# Tuning a minibinder against a FeoC-like protein

The binder covers a patch formed by the target's N-terminus and a neighboring helix, where hydrophobic side chains lie among polar groups and accessible backbone. The target is a FeoC-like ferrous iron transport protein from Gammaproteobacteria, and its partner is a 72-residue minibinder. All structures and binding effects described here are model predictions rather than experimental measurements.

Target sequence: MILLEVRDYLQAARSAPVRDLALHFKISQDDAKSMLEHWVKKGYAKKLPAGSLCQGGCRSCDPETIDIYEWTGPR

Starting binder: QSPVENFEEFVREVKRRLPESKRAQRRIERLLREFLRYNRKARGNSKREMRVYIRFSDKLMDLLDEALRELN

Here is the predicted structure of the unmutated complex.
Amino acid sequence: MILLEVRDYLQAARSAPVRDLALHFKISQDDAKSMLEHWVKKGYAKKLPAGSLCQGGCRSCDPETIDIYEWTGPR
Amino acid sequence: QSPVENFEEFVREVKRRLPESKRAQRRIERLLREFLRYNRKARGNSKREMRVYIRFSDKLMDLLDEALRELN
């Protein structure tokens, strides 16, 4: 179920840093990234260039938040 | 929660949505057995274990979608 919950989280947030998703689901950043990359492969997400946008709870744009994913699936 | 526990929870949820389809129940049970076999081979390597989890979760989602379309 967590793979589906990750999709729904990103859809609701529109974009999110990997760190925020990992904290929300209480998983490693590597695991969070693996699941986000699955949704990229499926065409529902896109990895943004480092430092593009810091939305949805970003406190600072430090190196810890480099990996940001954007929802590209249906609204 | 471990990948095995998470996948087994997902299997239970899909079964709840398809209570009347004996064919779907058998397919879900076969998929669970295959997942457990592949997960056992991946034990000790967290990257491989996560890839197995994602692969089989995707298969289970496809199974559910197919079965729900047959009900309509």

In helix 1 of the starting binder, Asn6 and Phe10 meet the target's N-terminus. In helix 3, Tyr53 meets the same segment, Met50, Ile54 and Asp58 run along the target's helix from Asp31 to Lys42, and Met61 rests against target Leu3, Leu4 and Trp39. Each variant is built from and compared with the current lead, the best design so far.

## N6I

Does N6I confer improved recognition of the target?

Prediction: No, modelled recognition worsens greatly. Asn6, in binder helix 1, hydrogen-bonds to the backbone of target Met1 and Ile2 and lies against Ile2. With isoleucine, the binder cannot be placed confidently. A hydrocarbon side chain cannot form those hydrogen bonds, which probably contributes to the loss. The starting design remains the lead.

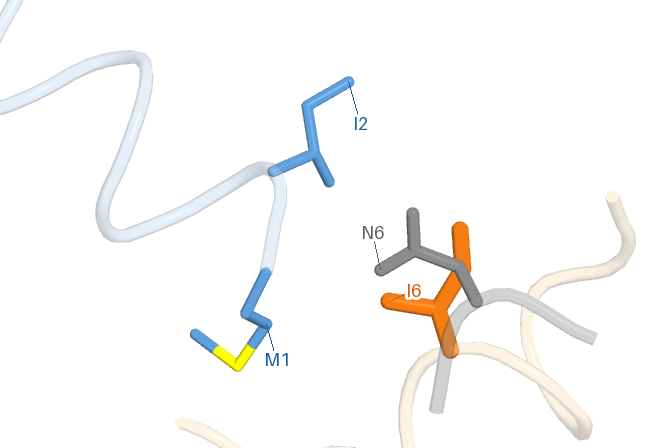
N6I is shown with the old side chain in gray, the new one in orange, and target Met1 and Ile2 in blue. These views use one predicted model apiece and draw its polar contacts as dashes; only those that persist from model to model count as bonds in the text.

## M50H

Does the M50H variant show enhanced predicted affinity over the current lead?

Prediction: No, predicted affinity is sharply diminished. Met50, in binder helix 3, rests against target Asp31, and the histidine variant has no reliable binding geometry. A rigid, polar ring may fit poorly where a flexible, nonpolar chain sits. Met50 stays.

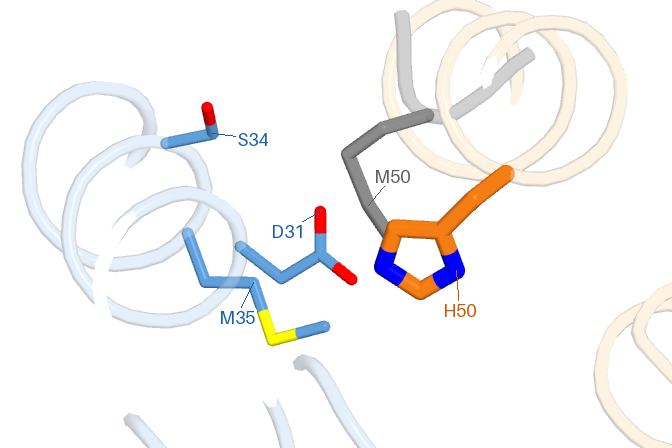
M50H is shown beside target Asp31, Ser34 and Met35.

## F10M+Y53W

Does F10M+Y53W make the binder–target association less stable?

Prediction: Yes, the computed association becomes much less stable. In the lead, binder Phe10 touches target Met1 and Leu4, while binder Tyr53 touches target Ile2 and hydrogen-bonds to the Met1 backbone. The variant yields no dependable complex. Losing one ring or enlarging the other could disturb the fit around the target's N-terminus, but the effects cannot be separated. Neither mutation is kept.

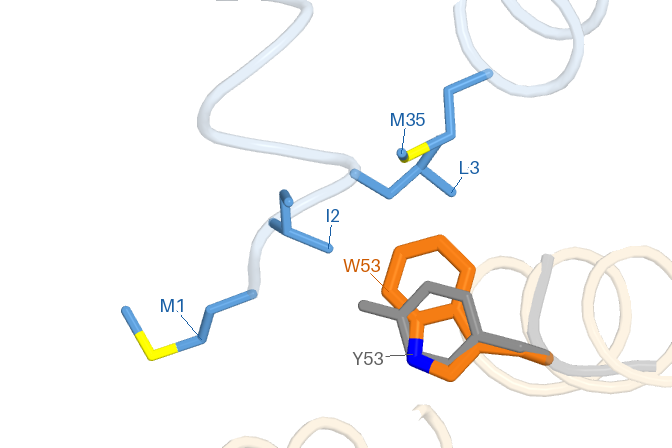
Y53W is shown near target Met1, Ile2, Leu3 and Met35, with the variant laid onto the earlier design's pose.

## P3Y

Does P3Y confer improved recognition of the target?

Prediction: Yes, modelled recognition improves greatly. Pro3, in binder helix 1, has no steady contact with the target. Tyr3 lies against target Ile2, Asp31 and Met35 and hydrogen-bonds to Asp31. Tyrosine seems to suit this mixed surface, with a ring to cover nonpolar atoms and a hydroxyl to pair with the carboxylate.

Elsewhere, binder Met50 gains contact with target Ser34, binder Phe10 loses target Leu4, and binder Tyr53 loses its bond to the target Met1 backbone. The gains appear to outweigh these losses, and P3Y becomes the current lead.

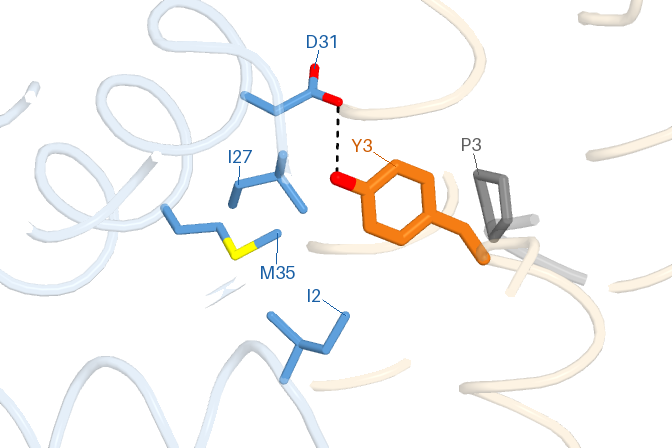
P3Y is shown with target Ile2, Ile27, Asp31 and Met35.

## I54T

Does the I54T variant show enhanced predicted affinity over the current lead?

Prediction: No, predicted affinity falls steeply. Ile54, in binder helix 3, nestles among target Leu3, Ser34, Met35 and His38. With threonine, no convincing arrangement emerges. Threonine keeps the branched shape but is smaller and polar, so it probably fills this largely nonpolar site poorly. Ile54 stays.

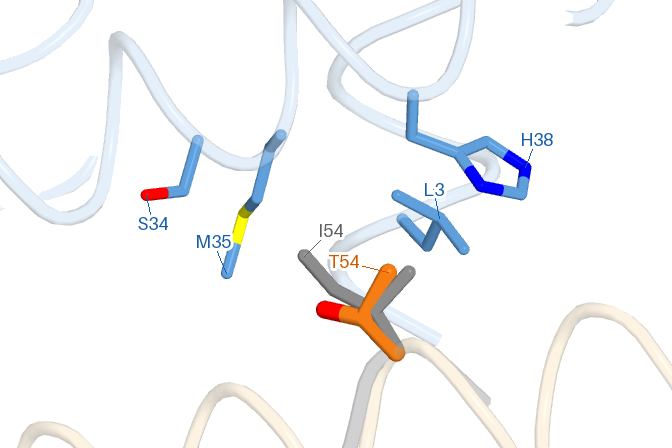
I54T is shown among target Leu3, Ser34, Met35 and His38.

## Y3L

Does Y3L make the binder–target association less stable?

Prediction: Yes, association is expected to be far less stable. Binder Tyr3 touches target Ile2, Asp31 and Met35 and hydrogen-bonds to Asp31, whereas leucine here makes no lasting contact. Hydrophobicity alone appears insufficient, since leucine lacks both tyrosine's reach and its hydrogen-bond donor. Tyr3 stays.

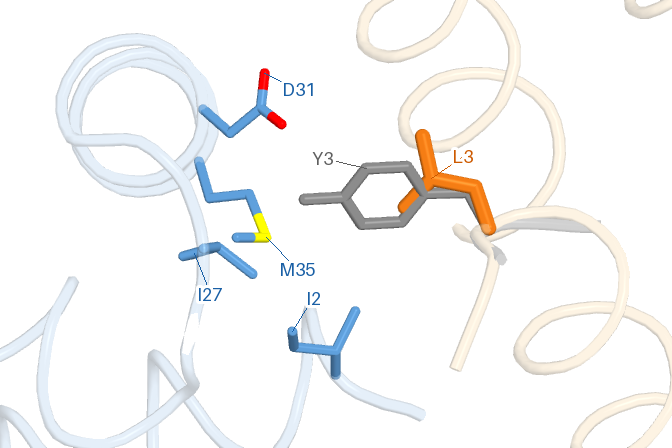
Y3L is shown with target Ile2, Ile27, Asp31 and Met35.

## F10L+M50H

Does F10L+M50H confer improved recognition of the target?

Prediction: No, computed recognition is much worse. In the current lead, binder Phe10 touches target Met1, and binder Met50 touches target Asp31, Ser34 and Met35. The variant's placement is too uncertain to assign contacts. M50H alone has a similar effect on the starting design and may be enough to explain this result, leaving the role of F10L unresolved. Both are dropped.

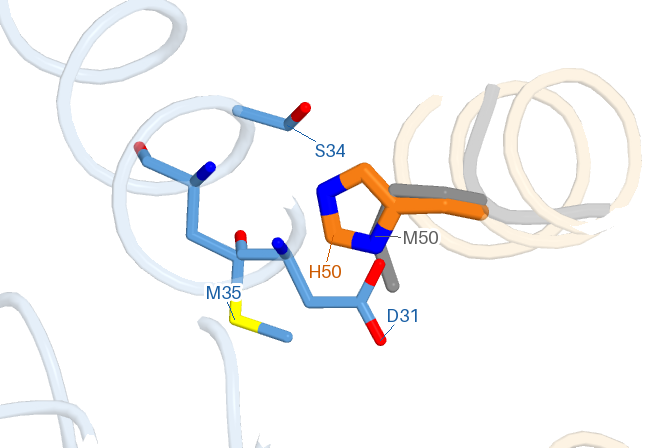
M50H is shown near target Asp31, Ser34 and Met35, with the variant superimposed on the earlier design's pose.

## P19R+M50I

Does the P19R+M50I variant show enhanced predicted affinity over the current lead?

Prediction: Yes, predicted affinity is enhanced. Binder position 19 lies in a loop and has no steady target contact as either proline or arginine. Binder Ile50 keeps methionine's contacts with target Asp31 and Ser34 but loses Met35, so the contacts do not explain the gain. A less flexible side chain at position 50 or an altered loop might help, but neither mutation is tested alone. Both enter the current lead.

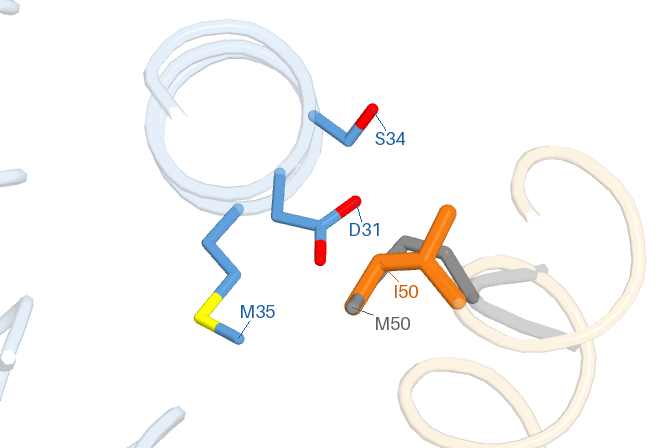
M50I is shown beside target Asp31, Ser34 and Met35.

## N6V+S57V

Does N6V+S57V make the binder–target association less stable?

Prediction: Yes, the modelled association is far less stable. Binder Asn6 touches target Ile2 and hydrogen-bonds to its backbone, while Ser57, in binder helix 3, sits against target Met1 and Leu3. With two valines, no trustworthy pose is found. Loss of the hydrogen bond, crowding at position 57, or both could be responsible. The lead is unchanged.

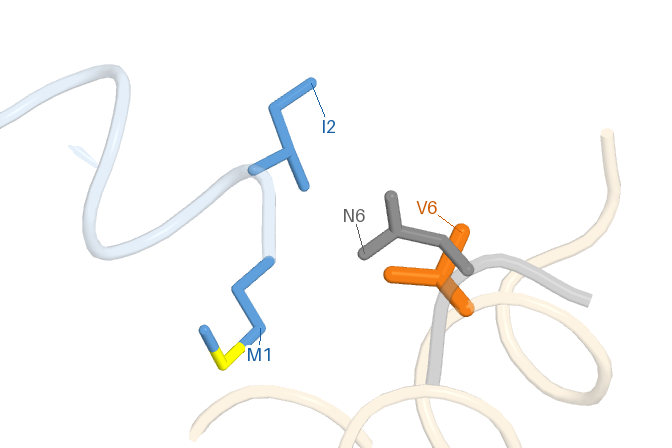
N6V is shown next to target Met1 and Ile2.

## I54F

Does I54F confer improved recognition of the target?

Prediction: No, predicted recognition worsens sharply. Binder Ile54 fits among target Leu3, Ser34, Met35 and His38, but the phenylalanine variant has no well-defined position on the target. The ring is probably too bulky or wrongly shaped. Together with I54T, this suggests that the site selects for size as well as nonpolar character. Ile54 stays.

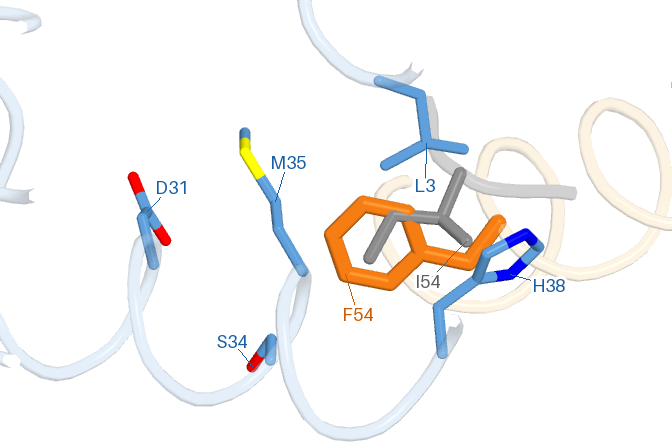
I54F is shown among target Leu3, Asp31, Ser34, Met35 and His38.

## N6D

Does the N6D variant show enhanced predicted affinity over the current lead?

Prediction: No, predicted affinity is comparable. Like asparagine, binder Asp6 touches target Ile2 and hydrogen-bonds to its backbone. It also touches target Met1, and binder Tyr53 gains contact with target Leu3, without a net benefit. Asparagine and aspartate have similar shapes and can both accept a hydrogen bond from a backbone NH, which may be what matters here. The lead keeps Asn6.

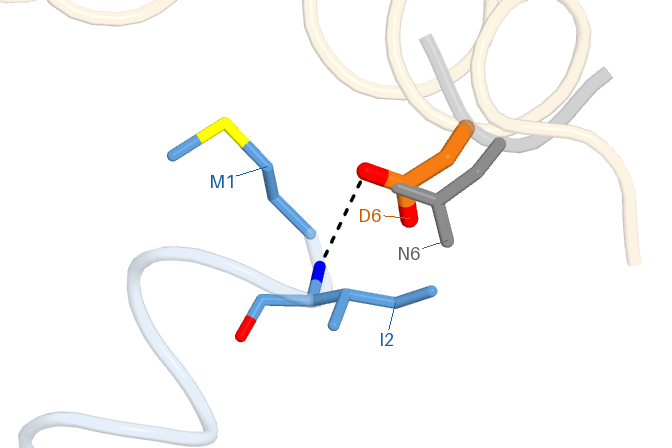
N6D is shown next to target Met1 and Ile2.

## Y53W+S57Y

Does Y53W+S57Y make the binder–target association less stable?

Prediction: Yes, computed stability drops greatly. In the current lead, binder Tyr53 hydrogen-bonds to the backbone of target Ile2 and Leu3 and touches Met35. Binder Ser57, one helical turn away, meets target Met1 and Leu3. The variant cannot be positioned reliably. Enlarging both side chains plausibly crowds the target's N-terminus, though neither can be blamed individually. Both are discarded.

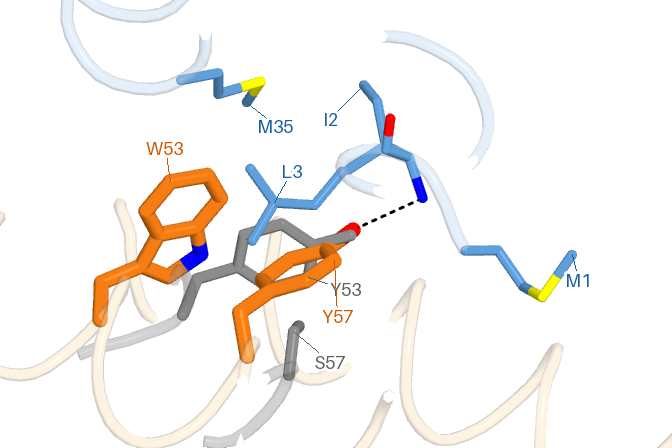
Y53W+S57Y is shown with target Met1, Ile2, Leu3 and Met35.

## F10L+D58Q

Does F10L+D58Q confer improved recognition of the target?

Prediction: No, modelled recognition is far worse. Binder Leu10 retains phenylalanine's contact with target Met1. Binder Asp58 touches target His38 and forms a salt bridge with Lys42, whereas neutral Gln58 touches target Leu3 and hydrogen-bonds to the side chain and backbone of Ser34.

The binder also shifts. Its Ile50 reaches target Ile27, its Tyr53 touches target Ile2, and its Arg51 forms a salt bridge with target Asp31. Meanwhile, its Tyr3 loses target Ile2 and Asp31, including the hydrogen bond. The Asp58 salt bridge may help hold the original alignment, although F10L could contribute to the loss. Neither mutation is kept.

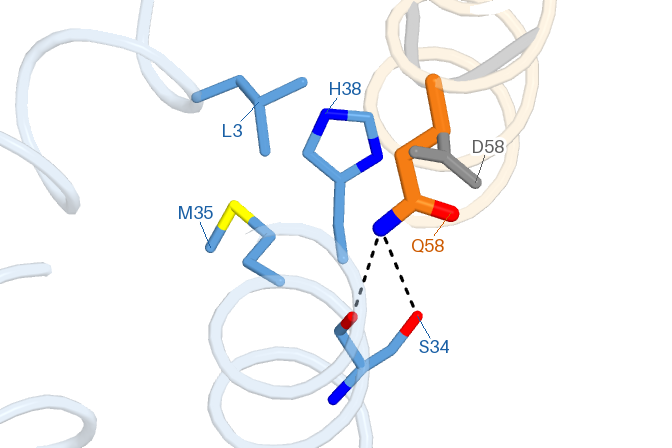
D58Q is shown near target Leu3, Ser34, Met35 and His38, with the old binder laid onto the new pose.

## N6V

Does the N6V variant show enhanced predicted affinity over the current lead?

Prediction: No, predicted affinity is greatly diminished. Binder Asn6 lies against target Ile2 and bonds to its backbone, while Val6 only grazes it. That same target residue also loses its contact with binder Tyr3 and its backbone hydrogen bond with binder Tyr53. Alongside N6I and N6D, this suggests that a short hydrogen-bond acceptor helps organize the interface here. Asn6 stays.

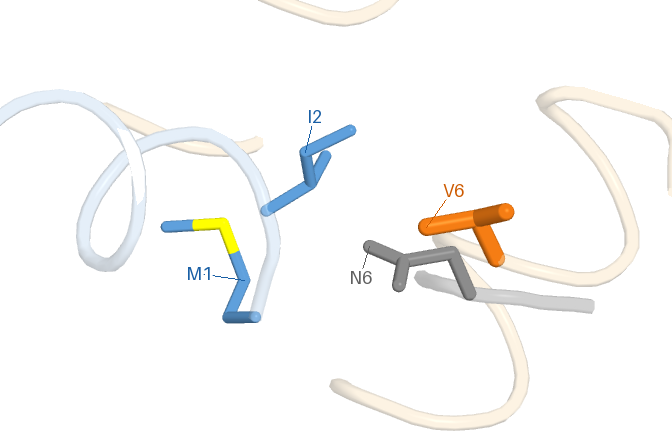
N6V is shown beside target Met1 and Ile2.

## E49I+Y53F

Does E49I+Y53F make the binder–target association less stable?

Prediction: No, the computed association becomes more stable. Position 49, in binder helix 3, has no steady target contact before or after. Binder Phe53 gives up tyrosine's hydrogen bonds to the target Ile2 and Leu3 backbone, but keeps Met35 and now packs against Ile2. Binder Phe10 regains target Leu4, while binder Tyr3 loses target Ile2 and binder Ile54 loses target Leu3.

The hydroxyl at position 53 thus seems dispensable in this setting. The gain could come from ring packing, an indirect effect of Ile49, or both. This variant becomes the current lead.

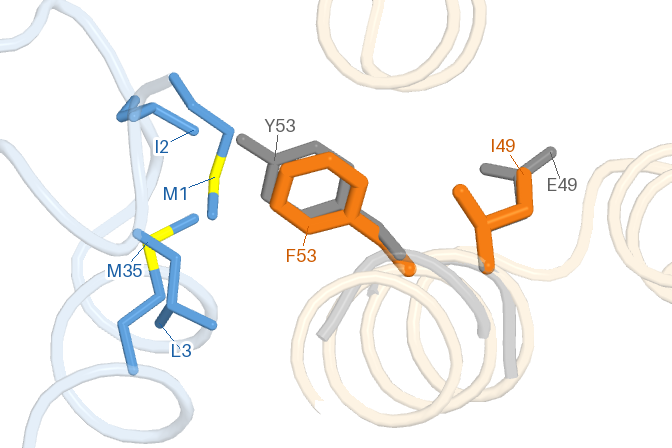
E49I+Y53F is shown with target Met1, Ile2, Leu3 and Met35.

## Y3W+I54V

Does Y3W+I54V confer improved recognition of the target?

Prediction: No, predicted recognition worsens. Binder Trp3 keeps tyrosine's contacts with target Asp31 and Met35, including the Asp31 hydrogen bond, and adds Ile2 and Ile27. The smaller binder Val54 retains target Met35 and His38 but loses Ser34. Binder Asn6 also loses target Met1 and Ile2, along with its backbone hydrogen bond. These losses may outweigh the larger ring's added contacts, though either mutation could cause them. Neither is kept.

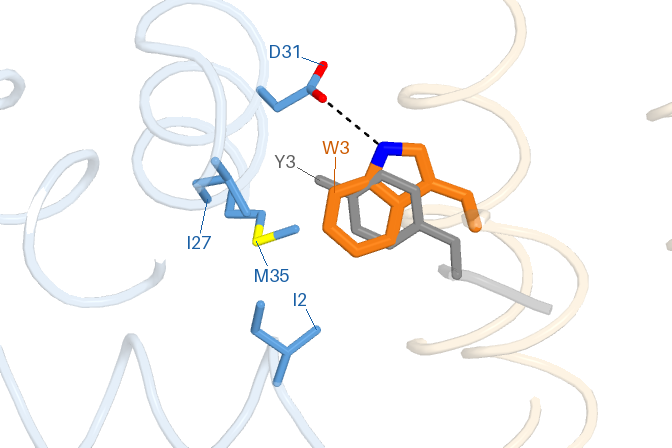
Y3W is shown with target Ile2, Ile27, Asp31 and Met35.

## The final design

The best design is P3Y+P19R+E49I+M50I+Y53F. It is predicted to bind far better than the starting design, and its interface is modelled with confidence.

Final binder: QSYVENFEEFVREVKRRLRESKRAQRRIERLLREFLRYNRKARGNSKRIIRVFIRFSDKLMDLLDEALRELN

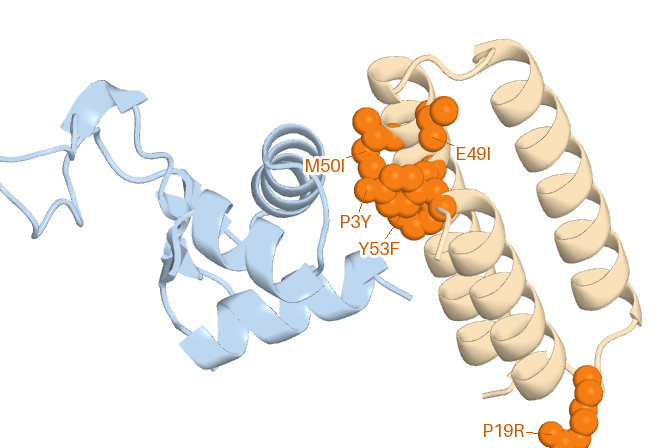
The whole final complex is shown with the target in pale blue, the binder in pale orange, and side chains that differ from the start as orange spheres.

## What this target wants from a binder

On binder helix 1, the predictions favor tyrosine at position 3, where a ring with a hydrogen-bond donor reaches target Asp31 and Met35. Position 6 favors a short acceptor, asparagine or aspartate, for the target Ile2 backbone. Binder Phe10 covers target Met1 and Leu4, although its replacements are never tested alone.

On binder helix 3, the predictions favor isoleucine at position 54, against target Ser34, Met35 and His38. They also favor a nonpolar chain at position 50 and a six-membered aromatic ring at position 53, with Ile50 and Phe53 each supported only as part of a pair. The best design retains a small Ser57 beside target Met1, an acidic Asp58 opposite target Lys42, and Met61, never varied, against target Met1, Leu4 and Trp39.

The predictions argue against proline or leucine at binder position 3, branched hydrocarbons at 6, histidine at 50, and threonine or phenylalanine at 54. Paired mutations also suggest caution about replacing Phe10, enlarging positions 53 and 57, or neutralizing Asp58. Overall, they favor closely fitted nonpolar side chains combined with polar partners for the target's N-terminal backbone, Asp31 and Lys42.